# Designing a minibinder for a zinc/iron-chelating domain-containing protein

The target is a zinc/iron-chelating domain-containing protein from Planctomycetota.

Target sequence: MQNSENQPEQTPAESATPEAPQSEPWYANGLKFRCTGCGNCCTGGPGAVWVGDEEMLAIARHLDLTIGEFRLMYTRLIGSRVSLREYANGDCVFFDGRTRGCTIYPVRPIQCQTWPFWSSNISSEKMWKHIEAVCPGAGTGDFFSLEEIEERAQRFVL

Starting minibinder: QPLIDTSNPHGDHPPGKRRLSPPDREEGLISHAEMDLLPLLRRKLRLEAALAAGAPGRGEKERQLAATLAEMRPVIREVAREMRERARRAQ

Here is the predicted structure of the unmutated complex.
């Protein structure tokens, strides 16, 4: 009887096979992050902050708007997807320049909630070092395990 | 309020956003004055609808409407100034 893959009595599991042909990702031992409130993710050059229907409804309710009012005032279409609006300088319309804060922080889109743990940002150690250069909270603060990082990376498509 | 970080040390790479190619970058951008005008317009329209429907507190709603219109006036002037400047630059 073979052992390790069948089980009853052993085998566990090394959670998987020990031969791990998919090498573990470079962040397998976890990463650190804590938002410092610097505002850098809400600014910069023009881009998209994707917002789905459930997110739009939650933000609209937070702002005491109908979803139609919210779509008209705060969103734009880019192809077939809906993005939050931006000012001409690229700042998100929910960025408050005085506080450098997001005025809808409790109901931010998933894209913003999962920063910095996007698949692209964690694709290599070199890319993560770029993230640490633009996000003062990346690399410090709270610990995120491999599982917590991957859960965030899988929550949306950029 | 803690926020997501963006410094622009990478030029036009917005760290908290999906980067866009040029055709998509410009459509639908809004000025601060235009953005400031939207909630004032919403408040004006809601007060006008309430007055038309005979809602209670007519005198207070009329005062609020007048105050809203006064608040809108400088914002409309700034929007008009921006529009004239865009027209000049397009020549």
């Amino acid at each position: 009887m073979q052992n390790s893959e069948n089980q009853p009595e052993q085998t566990p599991a090394e959670s998987a096979t020990p031969e791990a042909p998919q090498s573990e990702p470079w962040y397998a031992n976890g990463l650190k992050f804590r938002c410092t409130g610097c505002g850098n993710c809400c600014t910069g050059g023009p881009g998209a902050v994707w917002v789905g229907d459930e997110e739009m409804l939650a933000i609209a309710r937070h702002l005491d708007l109908t979803i139609g009012e919210f779509r008209l005032m705060y969103t734009r279409l880019i192809g077939s997807r809906v993005s939050l609006r931006e000012y001409a300088n690229g700042d998100c319309v929910f960025f408050d320049g005085r506080t450098r804060g997001c005025t809808i922080y409790p109901v931010r889109p998933i894209q913003c909630q999962t920063w910095p743990f996007w698949s692209s940002n964690i694709s290599s150690e070199k890319m993560w070092k770029h993230i640490e250069a633009v996000c003062p909270g990346a690399g410090t603060g709270d610990f995120f395990s491999l599982e917590e990082i991957e859960e965030r990376a899988q929550r949306f498509v950029l | 309020q803690p926020l997501i970080d963006t410094s622009n040390p990478h030029g036009d790479h917005p760290p908290g956003k999906r980067r866009l190619s040029p055709p998509d970058r410009e459509e639908g951008l809004i000025s601060h004055a235009e953005m400031d005008l939207l909630p004032l317009l919403r408040r004006k329209l809601r007060l006008e609808a309430a007055l038309a429907a005979g809602a209670p507190g007519r005198g207070e709603k009329e005062r609020q409407l007048a105050a809203t219109l006064a608040e809108m006036r400088p914002v409309i002037r700034e929007v008009a100034r921006e529009m004239r400047e865009r027209a000049r630059r397009a020549q």

All structures and binding outcomes here come from computational prediction, and none has been measured.

1. Gly28, in a binder loop, makes a backbone hydrogen bond to the target's Arg85. Is the Gly28Gln design predicted to hold onto the target as well as the starting sequence, our first template? No, it holds on less well, and the model cannot place it on the target with confidence. Glycine takes little room and allows unusual backbone angles, and this loop may need one or both of those properties.

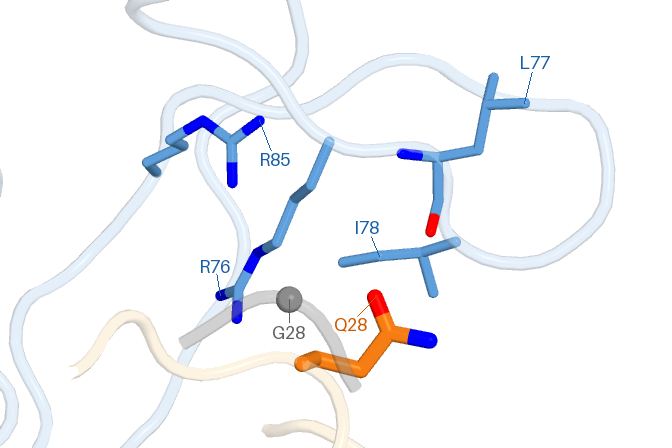
Gly28Gln, with the old residue in gray, the new one in orange, and target residues Arg76, Leu77, Ile78 and Arg85 in blue. These views use one predicted model apiece and draw its polar contacts as dashes; the text goes by what most predictions agree on, which may be fewer bonds.

2. Arg25, in the binder's first helix, rests against the target's Pro46. Would you expect Arg25Phe to keep, gain or lose binding? It is likely to keep it, and the template stays as it is. Phe25 still meets Pro46, and its backbone adds a hydrogen bond to target Arg76. An aromatic ring and the hydrocarbon stem of arginine apparently cover the proline about equally well.

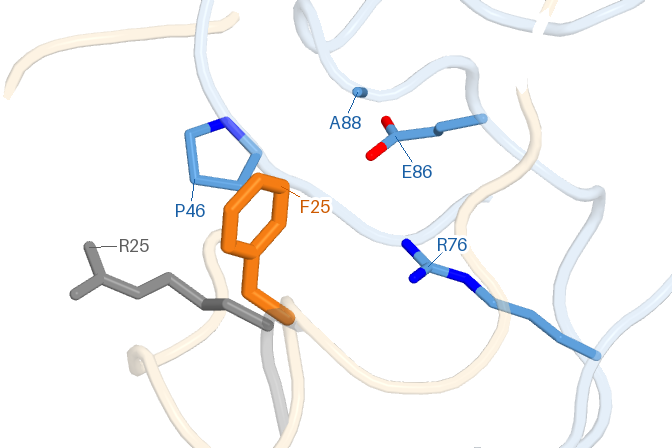
Arg25Phe with target residues Pro46, Arg76, Glu86 and Ala88.

3. The binder's Pro2 and Leu3 are loop residues with no lasting target contact, while His32, in its second helix, lies against target Tyr87. Is Pro2Ile/Leu3Tyr/His32Ser harmful or helpful? Harmful, the prediction says, and no reliable complex emerges. A small serine may fail to replace the histidine ring against Tyr87, but the changes come together, so none can be blamed alone.

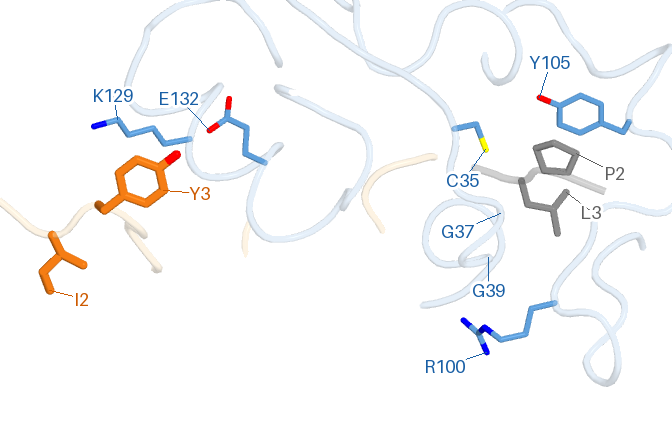
Pro2Ile and Leu3Tyr, laid onto the template's pose, with target residues including Cys35, Arg100, Tyr105 and Lys129.

4. Met35, in the binder's second helix, nestles among the target's Tyr74, Tyr87 and Val93. Gain, loss or no change from Met35Leu? A predicted loss, with the binder's position left uncertain. Both side chains are hydrophobic, so shape is the likely issue: slender, flexible methionine may fit between the tyrosines where the shorter, branched leucine cannot.

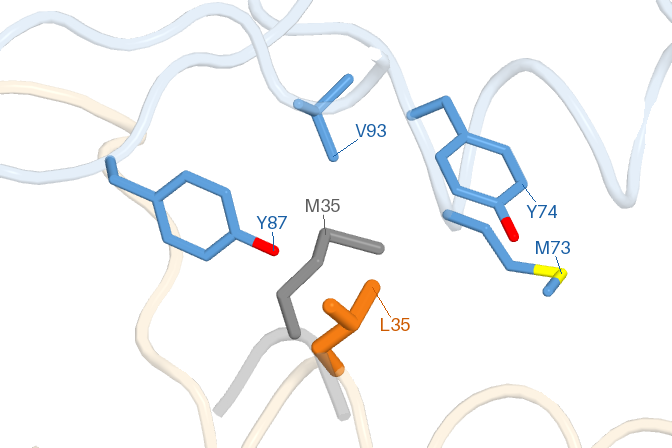
Met35Leu with target residues Met73, Tyr74, Tyr87 and Val93.

5. The binder's loop residue Ile30 touches target Arg85 and Tyr87 and forms backbone-to-backbone hydrogen bonds with Glu86 and Ala88. Binder Asp5 has no regular partner on the target. What is the expected outcome of Asp5Ser/Ile30Trp? Probably diminished binding, with no dependable bound structure. Bulky tryptophan could push the paired backbones apart, although an effect of Asp5Ser cannot be excluded.

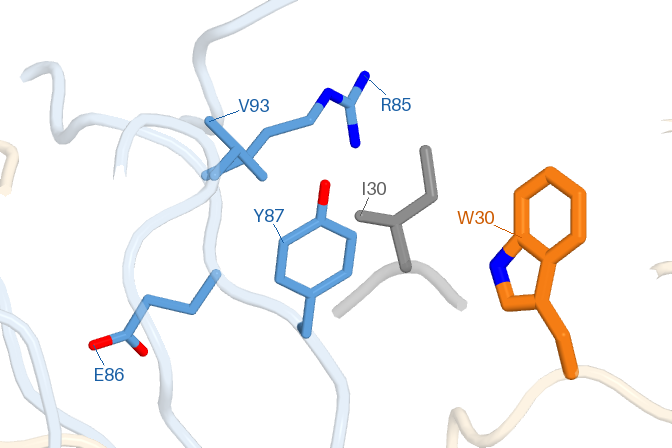
Ile30Trp, laid onto the template's pose, with target residues Arg85, Glu86, Tyr87 and Val93.

6. In the binder's long opening loop, His10 touches target His130 and Val134, while Arg18 pairs backbones with target Ala48 and lies against it, Trp50 and Leu158. Does the His10Met/Arg18Val design still hold on as well in the model? Yes, and even better, so it becomes the template. Met10 meets target Lys126, Met127 and His130. Val18 keeps the Ala48 and Trp50 interactions and trades Leu158 for Phe156. Binder Pro9 also reaches Met127, while binder Asp24 leaves target Ile78. Nonpolar side chains plausibly suit these largely hydrophobic patches, though the credit cannot be divided between the changes.

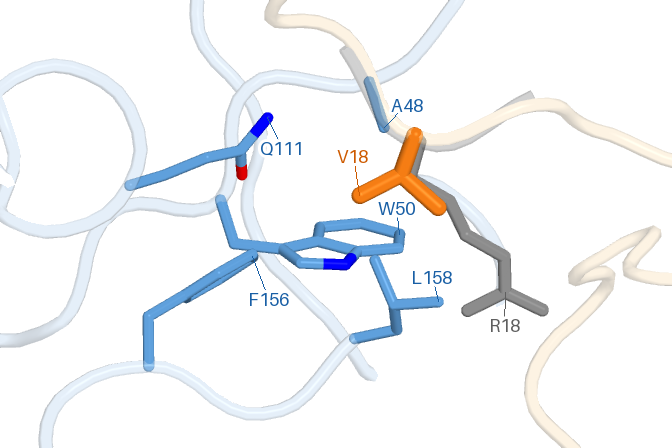
Arg18Val with target residues Ala48, Trp50, Gln111, Phe156 and Leu158.

7. Where the binder's second helix begins, Ser31 only grazes the target's Tyr87 and His32 leans on it. Should we expect Ser31Leu/His32Phe to keep, gain or lose binding? It is likely to lose a great deal, and the model finds no convincing placement. Serine often caps the start of a helix, which leucine cannot do, and phenylalanine lacks histidine's polar nitrogens. Either difference might matter.

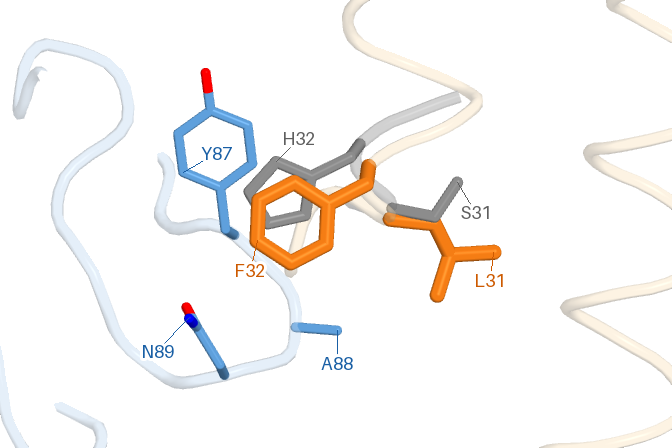
Ser31Leu/His32Phe with target residues Tyr87, Ala88 and Asn89.

8. The binder's loop residue Lys17 runs alongside target Cys42 and Gly47, hydrogen-bonds to the backbone of Gly45 and Gly90, and forms a salt bridge with Glu86. Is Lys17Ser harmful or helpful to predicted binding? Very harmful, apparently, and no trustworthy complex results. Serine is uncharged and much shorter, so it presumably cannot reach or satisfy the groups around the lysine's tip.

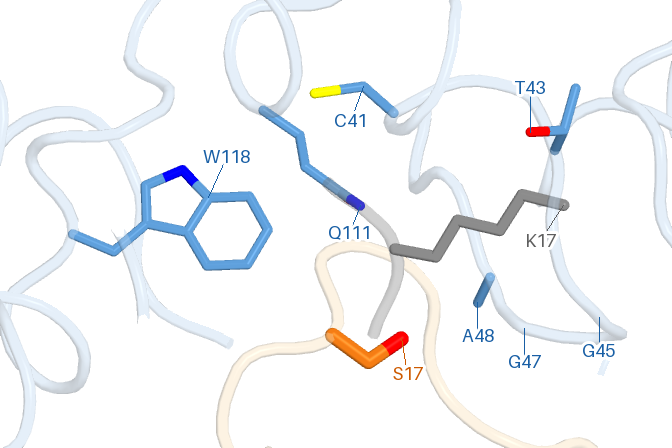
Lys17Ser, laid onto the template's pose, with target residues including Cys41, Gly45, Gly47 and Gln111.

9. Pro15, in the same binder loop, sits against the target's Asn40, Cys41, Trp115 and Val134. Gain, loss or no change from Pro15Tyr? Essentially no change in computed binding, so the template keeps proline. Tyr15 retains only Val134. Binder Pro14 shifts from target Gly44 to Pro46, and binder Met10 loses target Lys126 and Met127. The loop seems able to accommodate the ring, and lost contacts need not mean a poorer design.

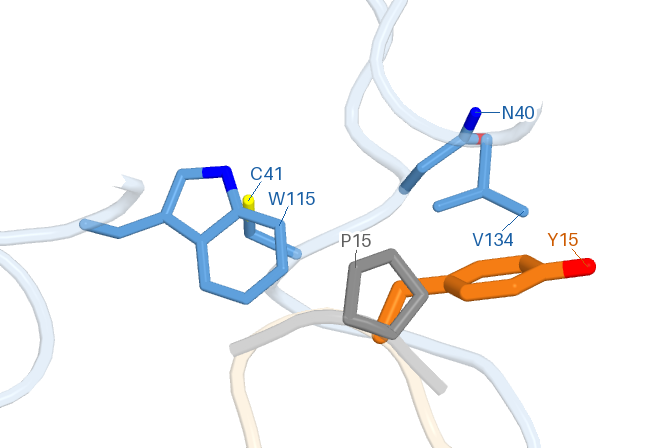
Pro15Tyr with target residues Asn40, Cys41, Trp115 and Val134.

10. Binder loop residues Leu20 and Leu29 contact the target, the first at Gly47, Ala48 and Ile78 and the second at Glu86 and Ala88. Leu38, in the second helix, meets target Met73. What is the expected outcome of Leu20Phe/Leu29Glu/Leu38Met? Probably much weaker binding, with no settled arrangement of the two chains. Glu29 may repel Glu86, or Phe20 may crowd its site, but this design cannot separate the changes.

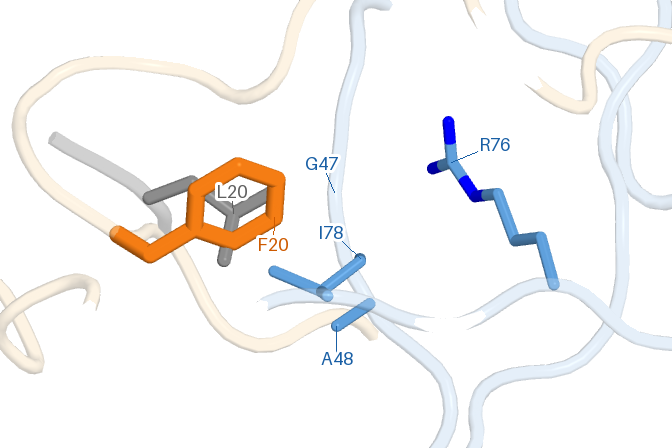
Leu20Phe with target residues Gly47, Ala48, Arg76 and Ile78.

11. Binder Pro15 contacts target Asn40, Cys41, Trp115 and Val134, and in this template binder Gly28 just brushes target Arg76 and Arg85. Is the Pro15Ala/Gly28Ala design predicted to hold on as well as before? No, it holds on far less well, and its placement is unreliable. Since position 15 tolerates tyrosine and Gly28Gln fares poorly alone, losing the glycine is the likelier cause, though this is unproven.

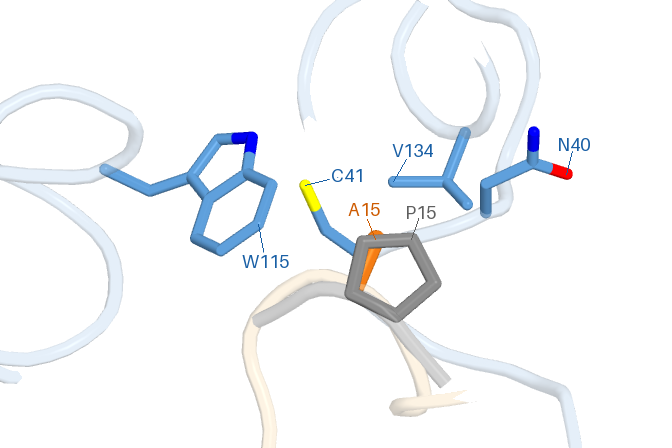
Pro15Ala with target residues Asn40, Cys41, Trp115 and Val134.

12. Glu27, in the loop between the binder's helices, hydrogen-bonds through its backbone to the target's Arg76. Would you expect Glu27Val to keep, gain or lose binding? It is likely to gain, and Val27 joins the template. The same backbone bond remains, so the contacts do not explain the result. Perhaps valine, which restricts backbone motion, steadies the loop in a useful shape.

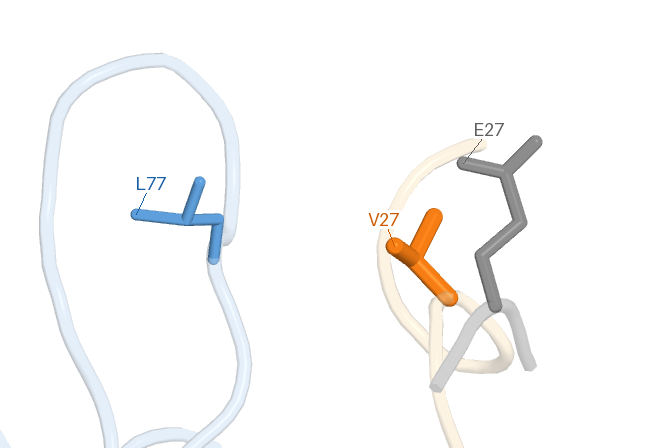
Glu27Val with target residue Leu77.

13. Asp24, in the binder's first helix, touches the target's Ile78 again in the current template. Is Asp24Tyr harmful or helpful? Helpful, according to the prediction, and the change is carried forward. Tyr24 has the same partner, but a broad aromatic ring probably suits the nonpolar isoleucine better than a charged group that prefers water.

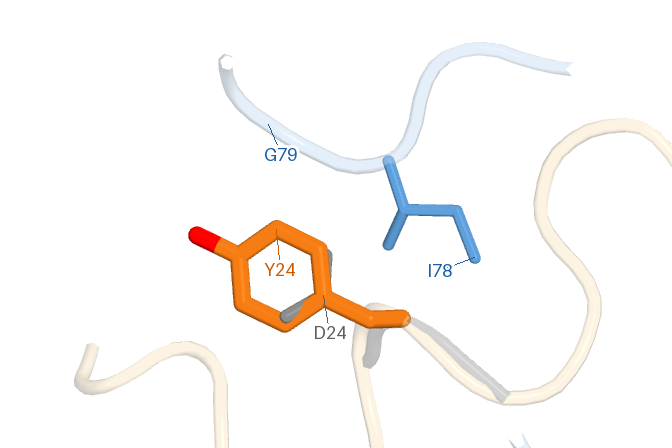
Asp24Tyr with target residues Ile78 and Gly79.

14. Binder Lys17 engages target Cys42, Gly45, Gly47, Glu86 and Gly90, while binder Ile30 touches target Arg85 and Tyr87 and pairs backbones with Glu86. Gain, loss or no change from Lys17Arg/Ile30Ala? A loss in modelled binding. Arg17 keeps the Glu86 salt bridge and the Gly90 bond, and bonds to the backbone of target Cys41 and Cys42 instead of Gly45. Ala30 keeps isoleucine's partners. Binder Glu34 gains a salt bridge to target Arg85, and binder Arg42 gains one to target Asp64 while leaving Met73. These contacts offer no clear explanation; alanine may bury too little surface, or arginine may fit less neatly.

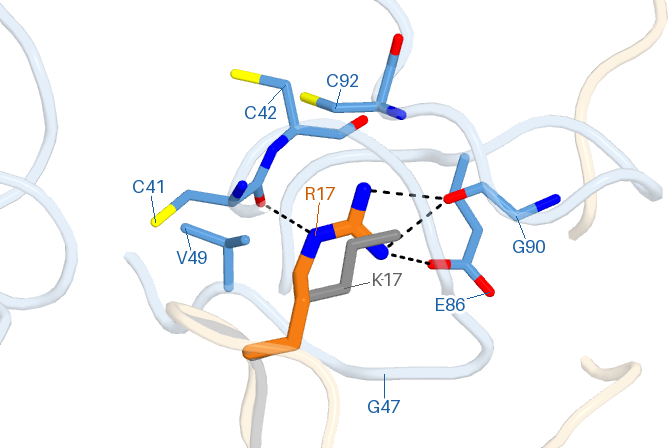
Lys17Arg with target residues including Cys41, Cys42, Gly47, Glu86 and Gly90.

15. The binder's Val18 pairs backbones with target Ala48 and nestles against it, Trp50 and Phe156. What is the expected outcome of Val18Asn? Probably diminished binding. Asn18 keeps Ala48 and adds a hydrogen bond to target Gln111, but loses both aromatic partners. Binder Leu20 also loses Trp50, and binder Lys17 moves a hydrogen bond from target Gly45 to Cys42. The new polar bond apparently does not repay the lost hydrophobic contact.

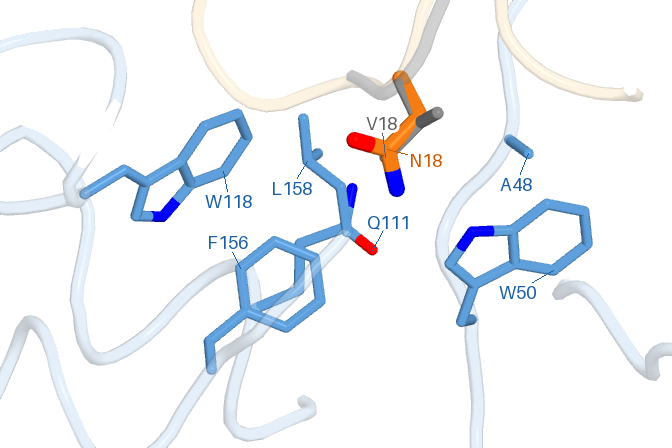
Val18Asn with target residues including Ala48, Trp50, Gln111 and Phe156.

16. Ile4, near the start of the binder's opening loop, touches the target's Trp50 and Leu158. Does the Ile4Phe design still hold on as well in the prediction? No, it holds on less well. Phe4 keeps Leu158 but loses Trp50, which suggests that a large, flat ring fits this spot less closely than a compact, branched side chain.

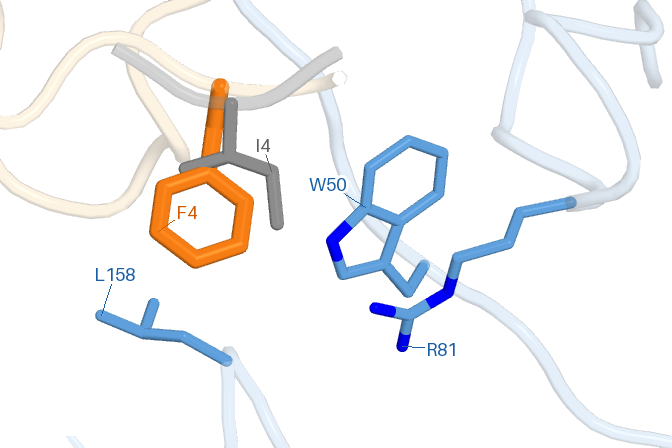
Ile4Phe with target residues Trp50, Arg81 and Leu158.

17. In the present template, binder Pro15 lies against target Asn40, Trp115 and Val134. Is Pro15Met expected to keep, gain or lose binding? It is likely to keep it, and proline stays. Met15 holds Asn40 and Val134 but gives up Trp115, and binder Pro14 loses target Gly45. As with tyrosine, a sizeable side chain that still reaches Val134 seems sufficient.

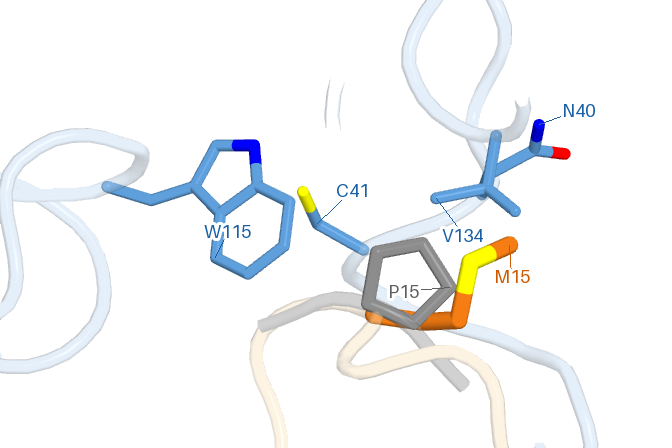
Pro15Met with target residues Asn40, Cys41, Trp115 and Val134.

18. Binder Tyr24 rests on target Ile78, binder Leu29 on target Glu86, Tyr87 and Ala88, and binder Pro39, in the second helix, on target Met73. Is Tyr24Phe/Leu29Arg/Pro39Ile harmful or helpful to predicted binding? Helpful, apparently, and all three changes are kept. Phe24 and Ile39 retain the old partners. So does Arg29, which also reaches target Pro46, forms a salt bridge with Glu86 and hydrogen-bonds to the backbone of Ala88, though it approaches the like charge of target Arg76. Binder Arg46 gains a bond to the backbone of target Asp64, while binder Lys17 loses its bond to target Gly45. The new charge pair may help, as may removing a proline from a helix, but no change is tested alone.

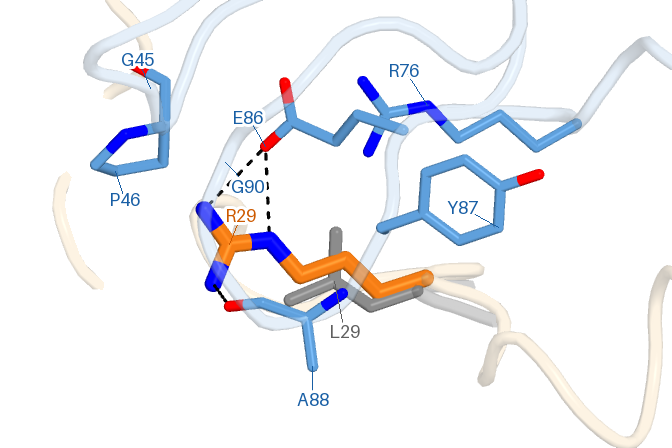
Leu29Arg with target residues including Pro46, Arg76, Glu86, Tyr87 and Ala88.

Design 18 is the best overall and is predicted to bind far better than the start, from which it differs by His10Met/Arg18Val/Asp24Phe/Glu27Val/Leu29Arg/Pro39Ile.

Its sequence: QPLIDTSNPMGDHPPGKVRLSPPFREVGRISHAEMDLLILLRRKLRLEAALAAGAPGRGEKERQLAATLAEMRPVIREVAREMRERARRAQ

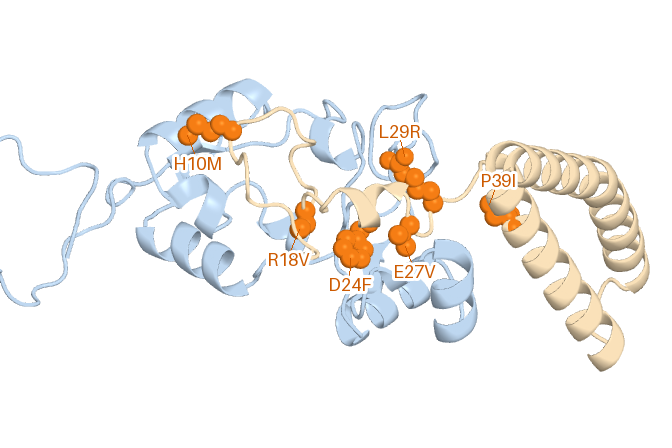
The whole final complex, with the target in pale blue, the binder in pale orange, and the side chains that differ from the start as orange spheres.

What, then, does this target want from a binder? The predictions favor loops that pair with its backbone, through binder position 18 at target Ala48 and binder Ile30 at target Glu86 and Ala88. They also favor long, positive side chains near Glu86: lysine at binder position 17 and, on less direct evidence, arginine at 29. In the best design, binder Arg42 and Arg46 meet another acidic patch, the target's Asp64 and Glu69.

Around these polar anchors, the predictions favor hydrophobic side chains of particular shapes. Binder Ile4 and Val18 suit the surface around target Trp50, an aromatic ring at binder position 24 suits target Ile78, and binder Met35 suits target Tyr74, Tyr87 and Val93. Valine is preferred to glutamate at binder position 27, while Met10 and Ile39 are supported only in combination with other changes. Position 15 accepts tyrosine or methionine and position 25 accepts phenylalanine, without clear benefit.

The predictions argue against replacing the binder's Gly28, shortening Lys17 to serine, or putting asparagine at 18, leucine at 35 or phenylalanine at 4. Binder Leu20, Ile30 and His32 are also safest left alone, and a negative charge at 29 is best avoided, although those warnings come only from designs with several changes at once.